# Tuning a nanobody against a DUF4180 domain-containing protein

The target is a DUF4180 domain-containing protein from Pseudomonadota.

Target sequence: MSDVITTLGNLRVWSCDPNGQHISTEADVNSLIGTAFGERADLVALPAVRLAQNFFDLQTGFAGLLVQKFVNYQLRLAVLGDISSACERSRALKDFVYESNLGSSCWFLGDLEDLGRKLV

Starting nanobody, numbered sequentially along the chain: QVQLVESGGGLVQAGGSLRLSCAASGSFSSDDDYGWYRQAPGKQRELVAAILSGDQELYADSVKGRFTLSRDNAKNTVYLQMNSLKPEDTAVYYCNVAAGGFYWGQGTQVTVSS

The predicted pose of the binder on its target:
Amino acid sequence: MSDVITTLGNLRVWSCDPNGQHISTEADVNSLIGTAFGERADLVALPAVRLAQNFFDLQTGFAGLLVQKFVNYQLRLAVLGDISSACERSRALKDFVYESNLGSSCWFLGDLEDLGRKLV
Amino acid sequence: QVQLVESGGGLVQAGGSLRLSCAASGSFSSDDDYGWYRQAPGKQRELVAAILSGDQELYADSVKGRFTLSRDNAKNTVYLQMNSLKPEDTAVYYCNVAAGGFYWGQGTQVTVSS
Repeated sequence: MSDVITTLGNLRVWSCDPNGQHISTEADVNSLIGTAFGERADLVALPAVRLAQNFFDLQTGFAGLLVQKFVNYQLRLAVLGDISSACERSRALKDFVYESNLGSSCWFLGDLEDLGRKLV
Repeated sequence: QVQLVESGGGLVQAGGSLRLSCAASGSFSSDDDYGWYRQAPGKQRELVAAILSGDQELYADSVKGRFTLSRDNAKNTVYLQMNSLKPEDTAVYYCNVAAGGFYWGQGTQVTVSS
């Protein structure tokens, strides 16, 4: 698996390698944003397995930081993969995922095919 | 109460240079993200360049190699050095700070004549 730049709908999408480094700190988020800008991405499709537990534990504030930074720098985020177990363990996360999916800044989807359908 | 004050805009011929300054007053610090956005008439505001906490720098593709950010933490001021200016760089340039909220200056006009 490797990083892939592709066009879905009218957006330039950076599909991140699921085997890449975990994203757990503000520095990791900033590095992700910097790479997205270097690739001229409109949207980052990030496999859920790249996210550390502190993302899914909303009390840490990390999910909020990640999403707010993407909004600030005019990037969209799609988290790809099965997070149902984490949502079952956390009502707050389940609600966050639901509300995020109603908007356009951050989506939680199963895979790139789901993302393609969301963008059409 | 905090304020952002931009300066350094003006009229310049294509190929010329300008240096924009953004002085931040109040509680803003080097841990906040600082950025420059621009808006040409009839266009959406777009990110030009930003310096994030931890010193990660972002540049829009259209300005890479021509524009350079720098920061003077003692003066709480961020600079945008704009070289090799083109007519399409003509816009109002806004300083921005992301510090729990998204704060904007009043803007400074940059006009590049051919």

All structures and outcomes here were computed, not measured in an experiment.

## Design 1: D33Y/L52I

D33Y/L52I seemed to hurt predicted binding badly. In the starting binder, D33 in CDR1 formed a salt bridge with target K69 and a hydrogen bond with target Y73, while L52 in CDR2 rested against target N30 and Y73. Tyrosine cannot make that salt bridge, and isoleucine branches closer to the backbone than leucine. Either could have mattered, but the variant had no reliable pose to inspect.

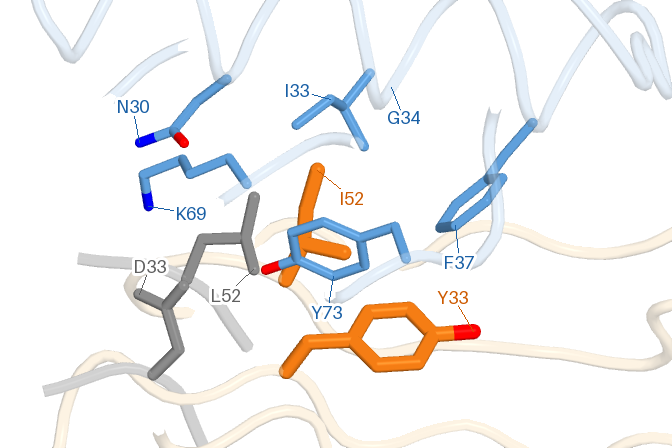
D33Y and L52I near target N30, K69 and Y73, with old side chains in gray, new ones in orange and target residues in blue. Dashes in these pictures mark polar contacts in a single prediction; only those that persist from model to model count as bonds in the text.

## Design 2: A50F/F102R

Compared with the current lead, still the starting binder, A50F/F102R showed a loss of predicted affinity. The binder's small A50 had sat against target Y73, and F102 in CDR3 against target N72. The model could not place the variant with confidence. Phenylalanine may have crowded the first contact, or arginine may have been a poor substitute for a flat ring at the second.

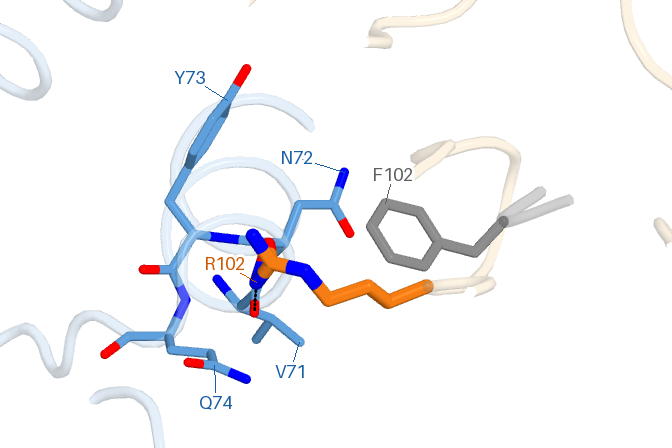
F102R beside target V71, N72, Y73 and Q74.

## Design 3: D33G/L58R

In the D33G/L58R variant, predicted recognition of the target was far poorer than in the current lead. Binder L58 had covered a hydrophobic patch formed by target I33, F37 and Y73. Arginine brought a charge to that position, while glycine removed the side chain that paired with target K69. Both were plausible liabilities, though no dependable pose emerged.

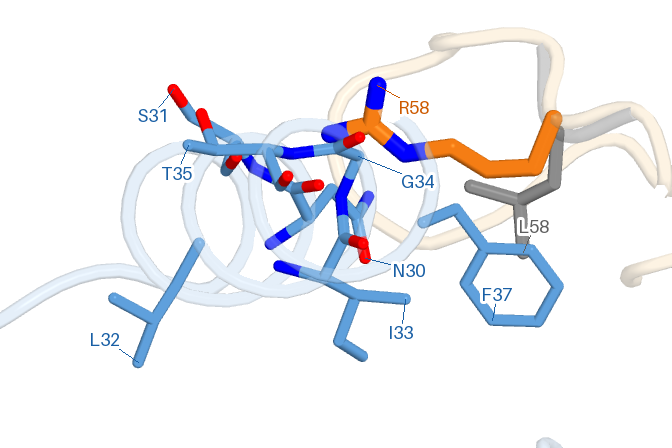
L58R laid onto the earlier design's pose, near target I33, G34 and F37.

## Design 4: A50K/L58R/Y59F

With A50K/L58R/Y59F, the binder was expected to underperform the current lead by a wide margin. Binder positions 50 and 58 both faced target Y73, and long cationic side chains there probably suited the nonpolar surface poorly. Binder Y59, which lost only its hydroxyl, had merely grazed target F37. The variant's placement was too uncertain to test this reading.

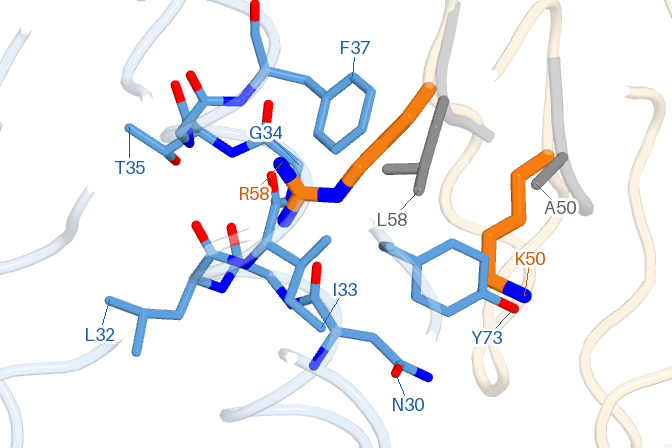
A50K and L58R laid onto the earlier design's pose, near target I33, F37 and Y73.

## Design 5: L52E/F102W

L52E/F102W appeared to weaken modelled binding severely, and left no convincing pose. Glutamate put a negative charge where the binder's leucine had lain against target N30 and Y73, and burying an unpaired charge is usually costly. Tryptophan kept an aromatic ring at the position facing target N72, but a larger one. Their effects could not be separated.

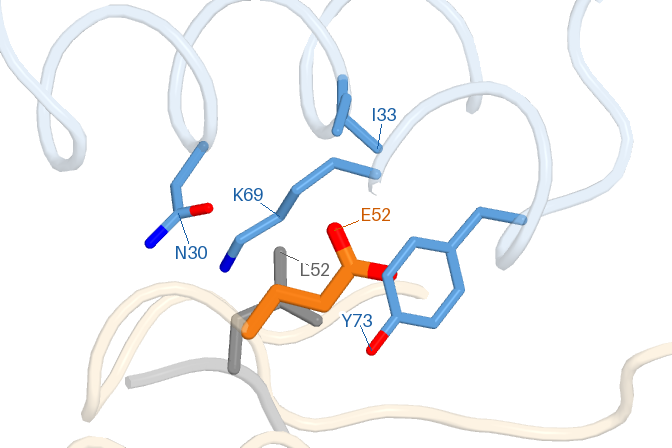
L52E laid onto the earlier design's pose, among target N30, I33, K69 and Y73.

## Design 6: S53I/A98V/F102K

Relative to the current lead, the binder carrying S53I/A98V/F102K lost predicted affinity. Binder S53 had hydrogen-bonded to target E26 and, through its backbone, to target N30. Isoleucine has no hydroxyl to offer the glutamate. In CDR3, valine enlarged a residue that only brushed target N72, and lysine replaced the ring lying against it. The new contacts could not be modelled reliably.

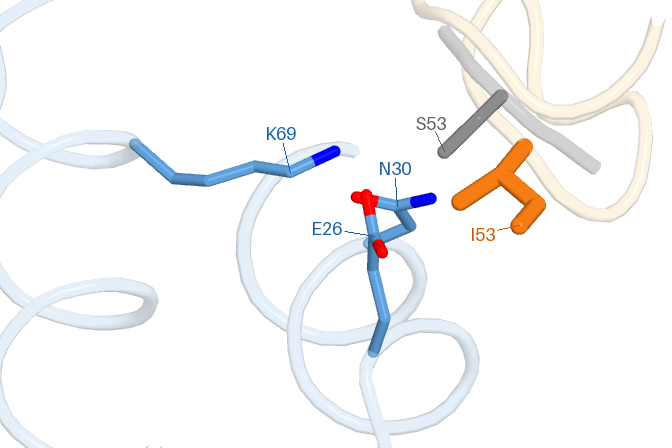
S53I near target E26, N30 and K69.

## Design 7: L52Y/Q56Y/L58A

Computed recognition of the target was poorer with L52Y/Q56Y/L58A than with the current lead. Binder Q56 had lain along target N30 and G34, on the helix also touched by both leucines. The replacements added bulky rings at 52 and 56 and removed most of the side chain at 58. That may have spoiled the fit against the helix, although no trustworthy pose was available.

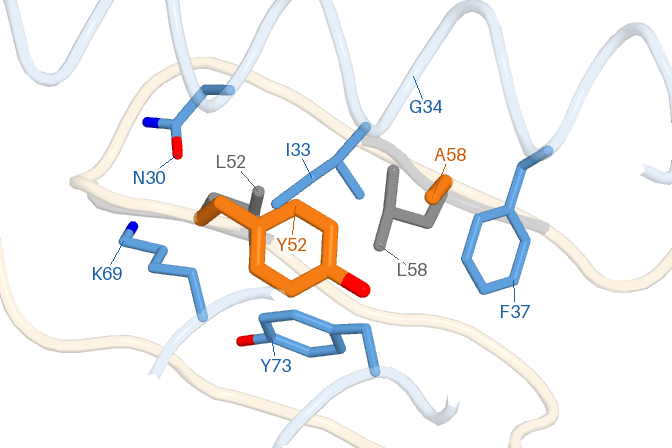
L52Y and L58A laid onto the earlier design's pose, near target N30, I33, F37 and Y73.

## Design 8: L52V/S53E/L58F

With L52V/S53E/L58F included, the binder was predicted to fall far behind the current lead. Glutamate replaced the serine that had bonded to target E26, so repulsion between the acids was one possible cause. Valine also shortened the binder's reach toward target Y73, and phenylalanine added bulk by target F37. The model settled on no clear arrangement.

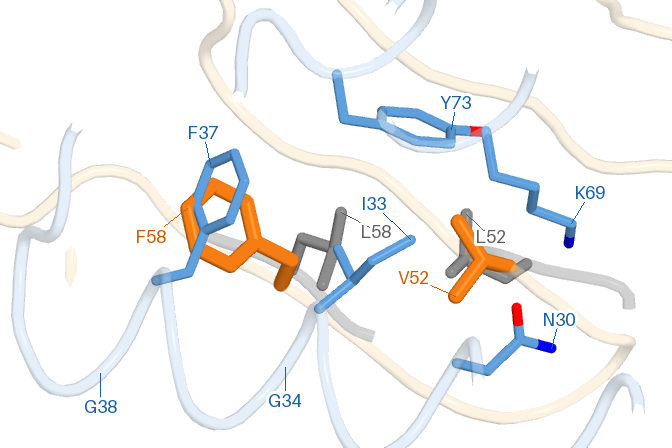
L52V and L58F laid onto the earlier design's pose, near target N30, I33, F37 and Y73.

## Design 9: D33N/A98S

D33N/A98S seemed to hurt predicted binding. Asparagine is close to aspartate in shape and can still form hydrogen bonds, but lacks the charge for a salt bridge with target K69. Since binder A98 had hardly met the target, the missing charge was the more tempting explanation. It remained an inference, with two replacements and an uncertain pose.

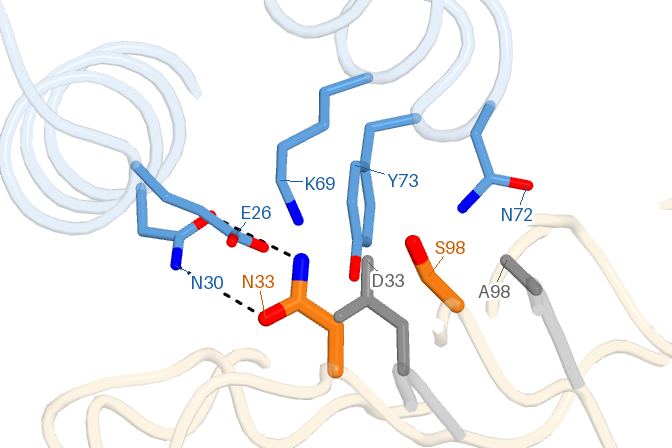
D33N and A98S near target E26, K69, N72 and Y73.

## Design 10: D33E/Q56I/L58V

Compared with the current lead, D33E/Q56I/L58V showed a large gain in predicted affinity. Binder E33 kept the salt bridge to target K69 and the hydrogen bond to target Y73, although it no longer packed against that ring and still sat near the like charge of target E26. Binder I56 touched target N30 but not G34, and V58 retained only target F37 from the leucine's patch.

Those thinner contacts did not explain the gain. The longer acid may have reached its partners more comfortably, or the compact branched side chains may have helped CDR2 settle. All three replacements were carried forward as the current lead.

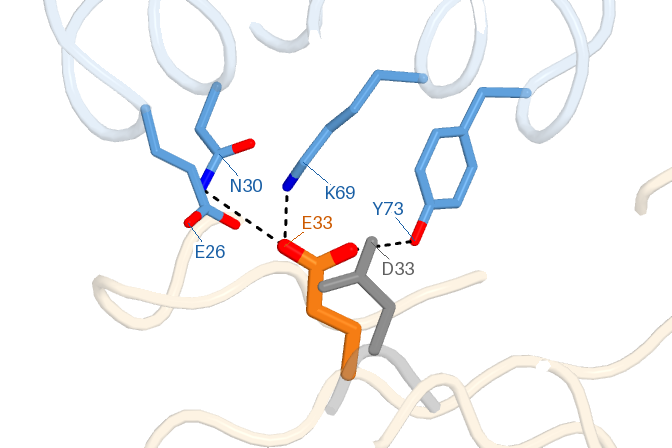
D33E with target E26, N30, K69 and Y73.

## Design 11: D32A/G54N

In the D32A/G54N variant, predicted recognition improved over the current lead. Binder position 32 made no lasting target contact as either residue. G54 had made none either, but N54 lay against target N30 and hydrogen-bonded to it, a natural pairing of amides. Next door, binder S53 gained a hydrogen bond to target E26 relative to design 10 and lost its backbone bond to N30.

The added amide was a plausible source of the gain, though removing the charge at 32 could have contributed. Both replacements were kept in the current lead.

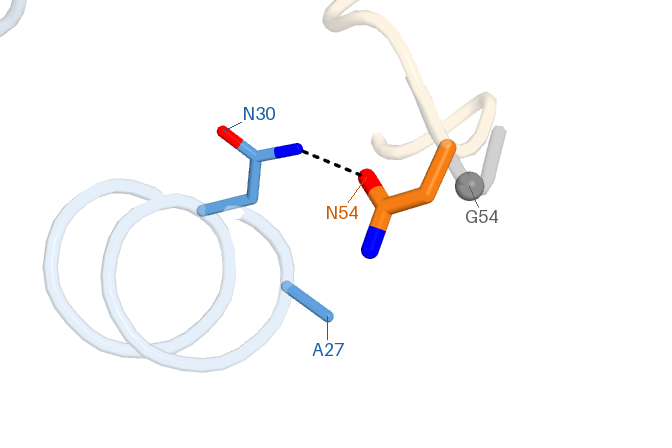
G54N beside target A27 and N30.

## Design 12: Y59S/A98P

With Y59S/A98P, the binder was expected to underperform the current lead. Binder S59 skimmed target F37 just as the tyrosine had. P98 packed against target N72 and made a backbone hydrogen bond to it, where alanine had scarcely made contact. These additions did not account for the loss. Proline may have strained CDR3, or the missing tyrosine may have supported the nanobody's own fold.

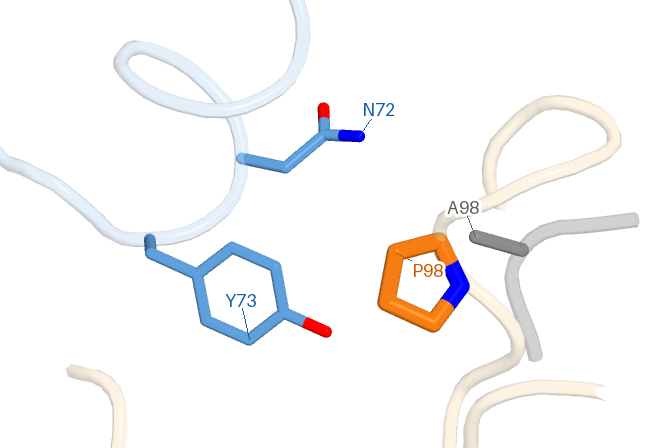
A98P beside target N72 and Y73.

## Design 13: E33Y/L52F/A98Q

E33Y/L52F/A98Q appeared to damage predicted binding heavily, and gave no reliable pose. As in design 1, tyrosine removed the binder's acidic partner for target K69. Phenylalanine had to fit where L52 now nestled among target N30, I33 and Y73, and glutamine lengthened a side chain near target N72. Lost charge pairing and crowding were both possible causes.

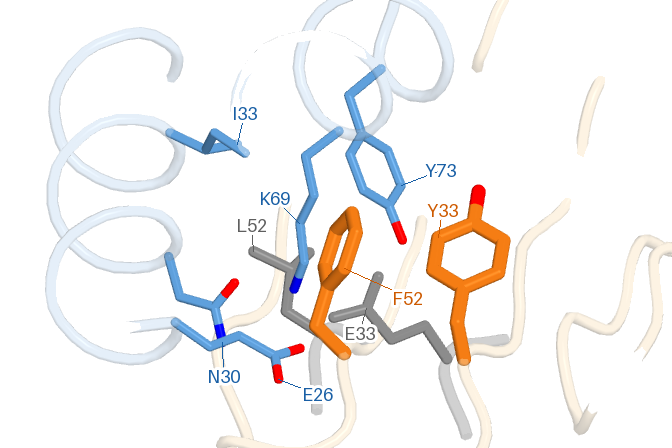
E33Y and L52F laid onto the earlier design's pose, near target N30, I33, K69 and Y73.

## Design 14: L52I/S53Q

Against the current lead, L52I/S53Q showed a large loss of computed affinity. Binder I52 touched the same residues as leucine had. Q53, however, only rested on target N30, giving up the serine's hydrogen bonds to target E26 and N30, and neighboring binder N54 lost its hold on N30 too. This suggested that the longer side chain disrupted the loop's polar network, though isoleucine could have played a part.

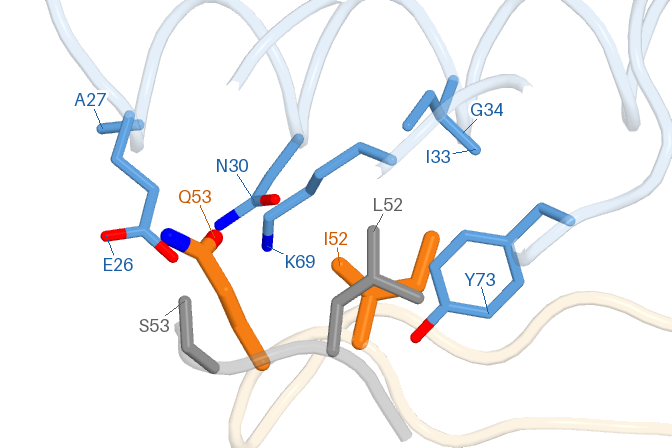
L52I and S53Q near target E26, N30, I33 and Y73.

## Design 15: N54Q/I56Y/A98S

Modelled recognition of the N54Q/I56Y/A98S variant's target was far poorer than for the current lead. Binder Q54 touched target A27 instead of bonding to N30. Y56 spread across target N30 and S31, while S98 remained marginal at target N72. Binder S53 picked up a hydrogen bond to target K69 and a backbone bond to N30. These apparently did not compensate, perhaps because the shorter amide at 54 had been better placed.

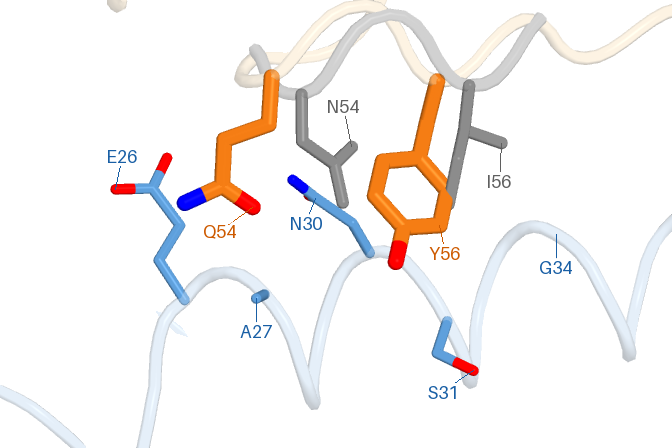
N54Q and I56Y near target A27, N30 and S31.

## Design 16: S53Y/N54I/F102L

Carrying S53Y/N54I/F102L, the binder was predicted to trail the current lead by a long way. A bulky ring and a nonpolar branch replaced the small polar residues that had bonded to target E26 and N30, and leucine replaced the ring against target N72. Losing that polar network was a likely cost, but the pose was too doubtful to confirm it.

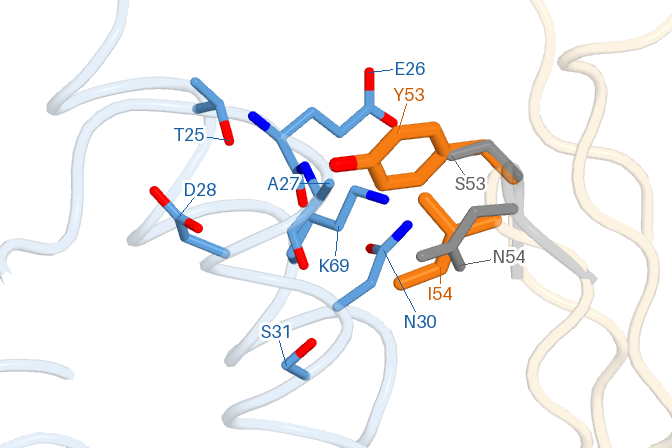
S53Y and N54I laid onto the earlier design's pose, near target E26, A27 and N30.

## Design 17: S53N/I56N/V58W

S53N/I56N/V58W seemed to reduce predicted binding sharply. Asparagine changed the hydrogen-bonding geometry at binder position 53 and made position 56 polar where isoleucine had lain on target N30. Tryptophan was far larger than the valine against target F37. With no dependable pose, none could be singled out.

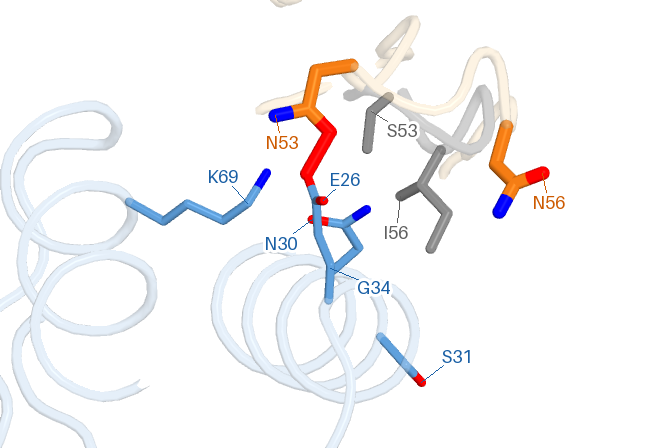
S53N and I56N near target E26, N30, S31 and G34.

## What this target wants from a binder

The best design overall was design 11, carrying D32A/D33E/G54N/Q56I/L58V, and it was predicted to bind far better than the start.

Final sequence: QVQLVESGGGLVQAGGSLRLSCAASGSFSSDAEYGWYRQAPGKQRELVAAILSNDIEVYADSVKGRFTLSRDNAKNTVYLQMNSLKPEDTAVYYCNVAAGGFYWGQGTQVTVSS

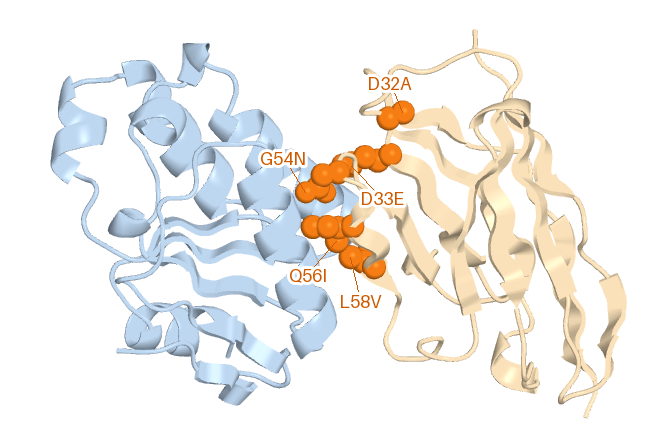
The whole final complex, with the target in pale blue, the binder in pale orange and side chains that differ from the start as orange spheres.

The predictions favored an acid at binder position 33, glutamate in the best design, to pair with target K69 and Y73. They also favored small polar residues in CDR2: serine at 53 for target E26 and N30, and asparagine at 54 for N30.

Around these, the preferred side chains were modest and nonpolar: binder A50 on target Y73, L52 among target N30, I33 and Y73, I56 on target N30, and V58 on target F37. Binder F102 stayed against target N72. The untested framework contacts contributed too, with binder Y37, R45 and L47 meeting the target's N72 to Q74 stretch, L47 and K64 meeting target F37, and D61 meeting target R40.

The predictions argued against removing the acid at 33, putting charges or large rings at 50, 52 or 58, enlarging 53 or 54, and replacing A98 or F102. Every design combined several replacements, so these preferences came from recurring patterns rather than isolated effects.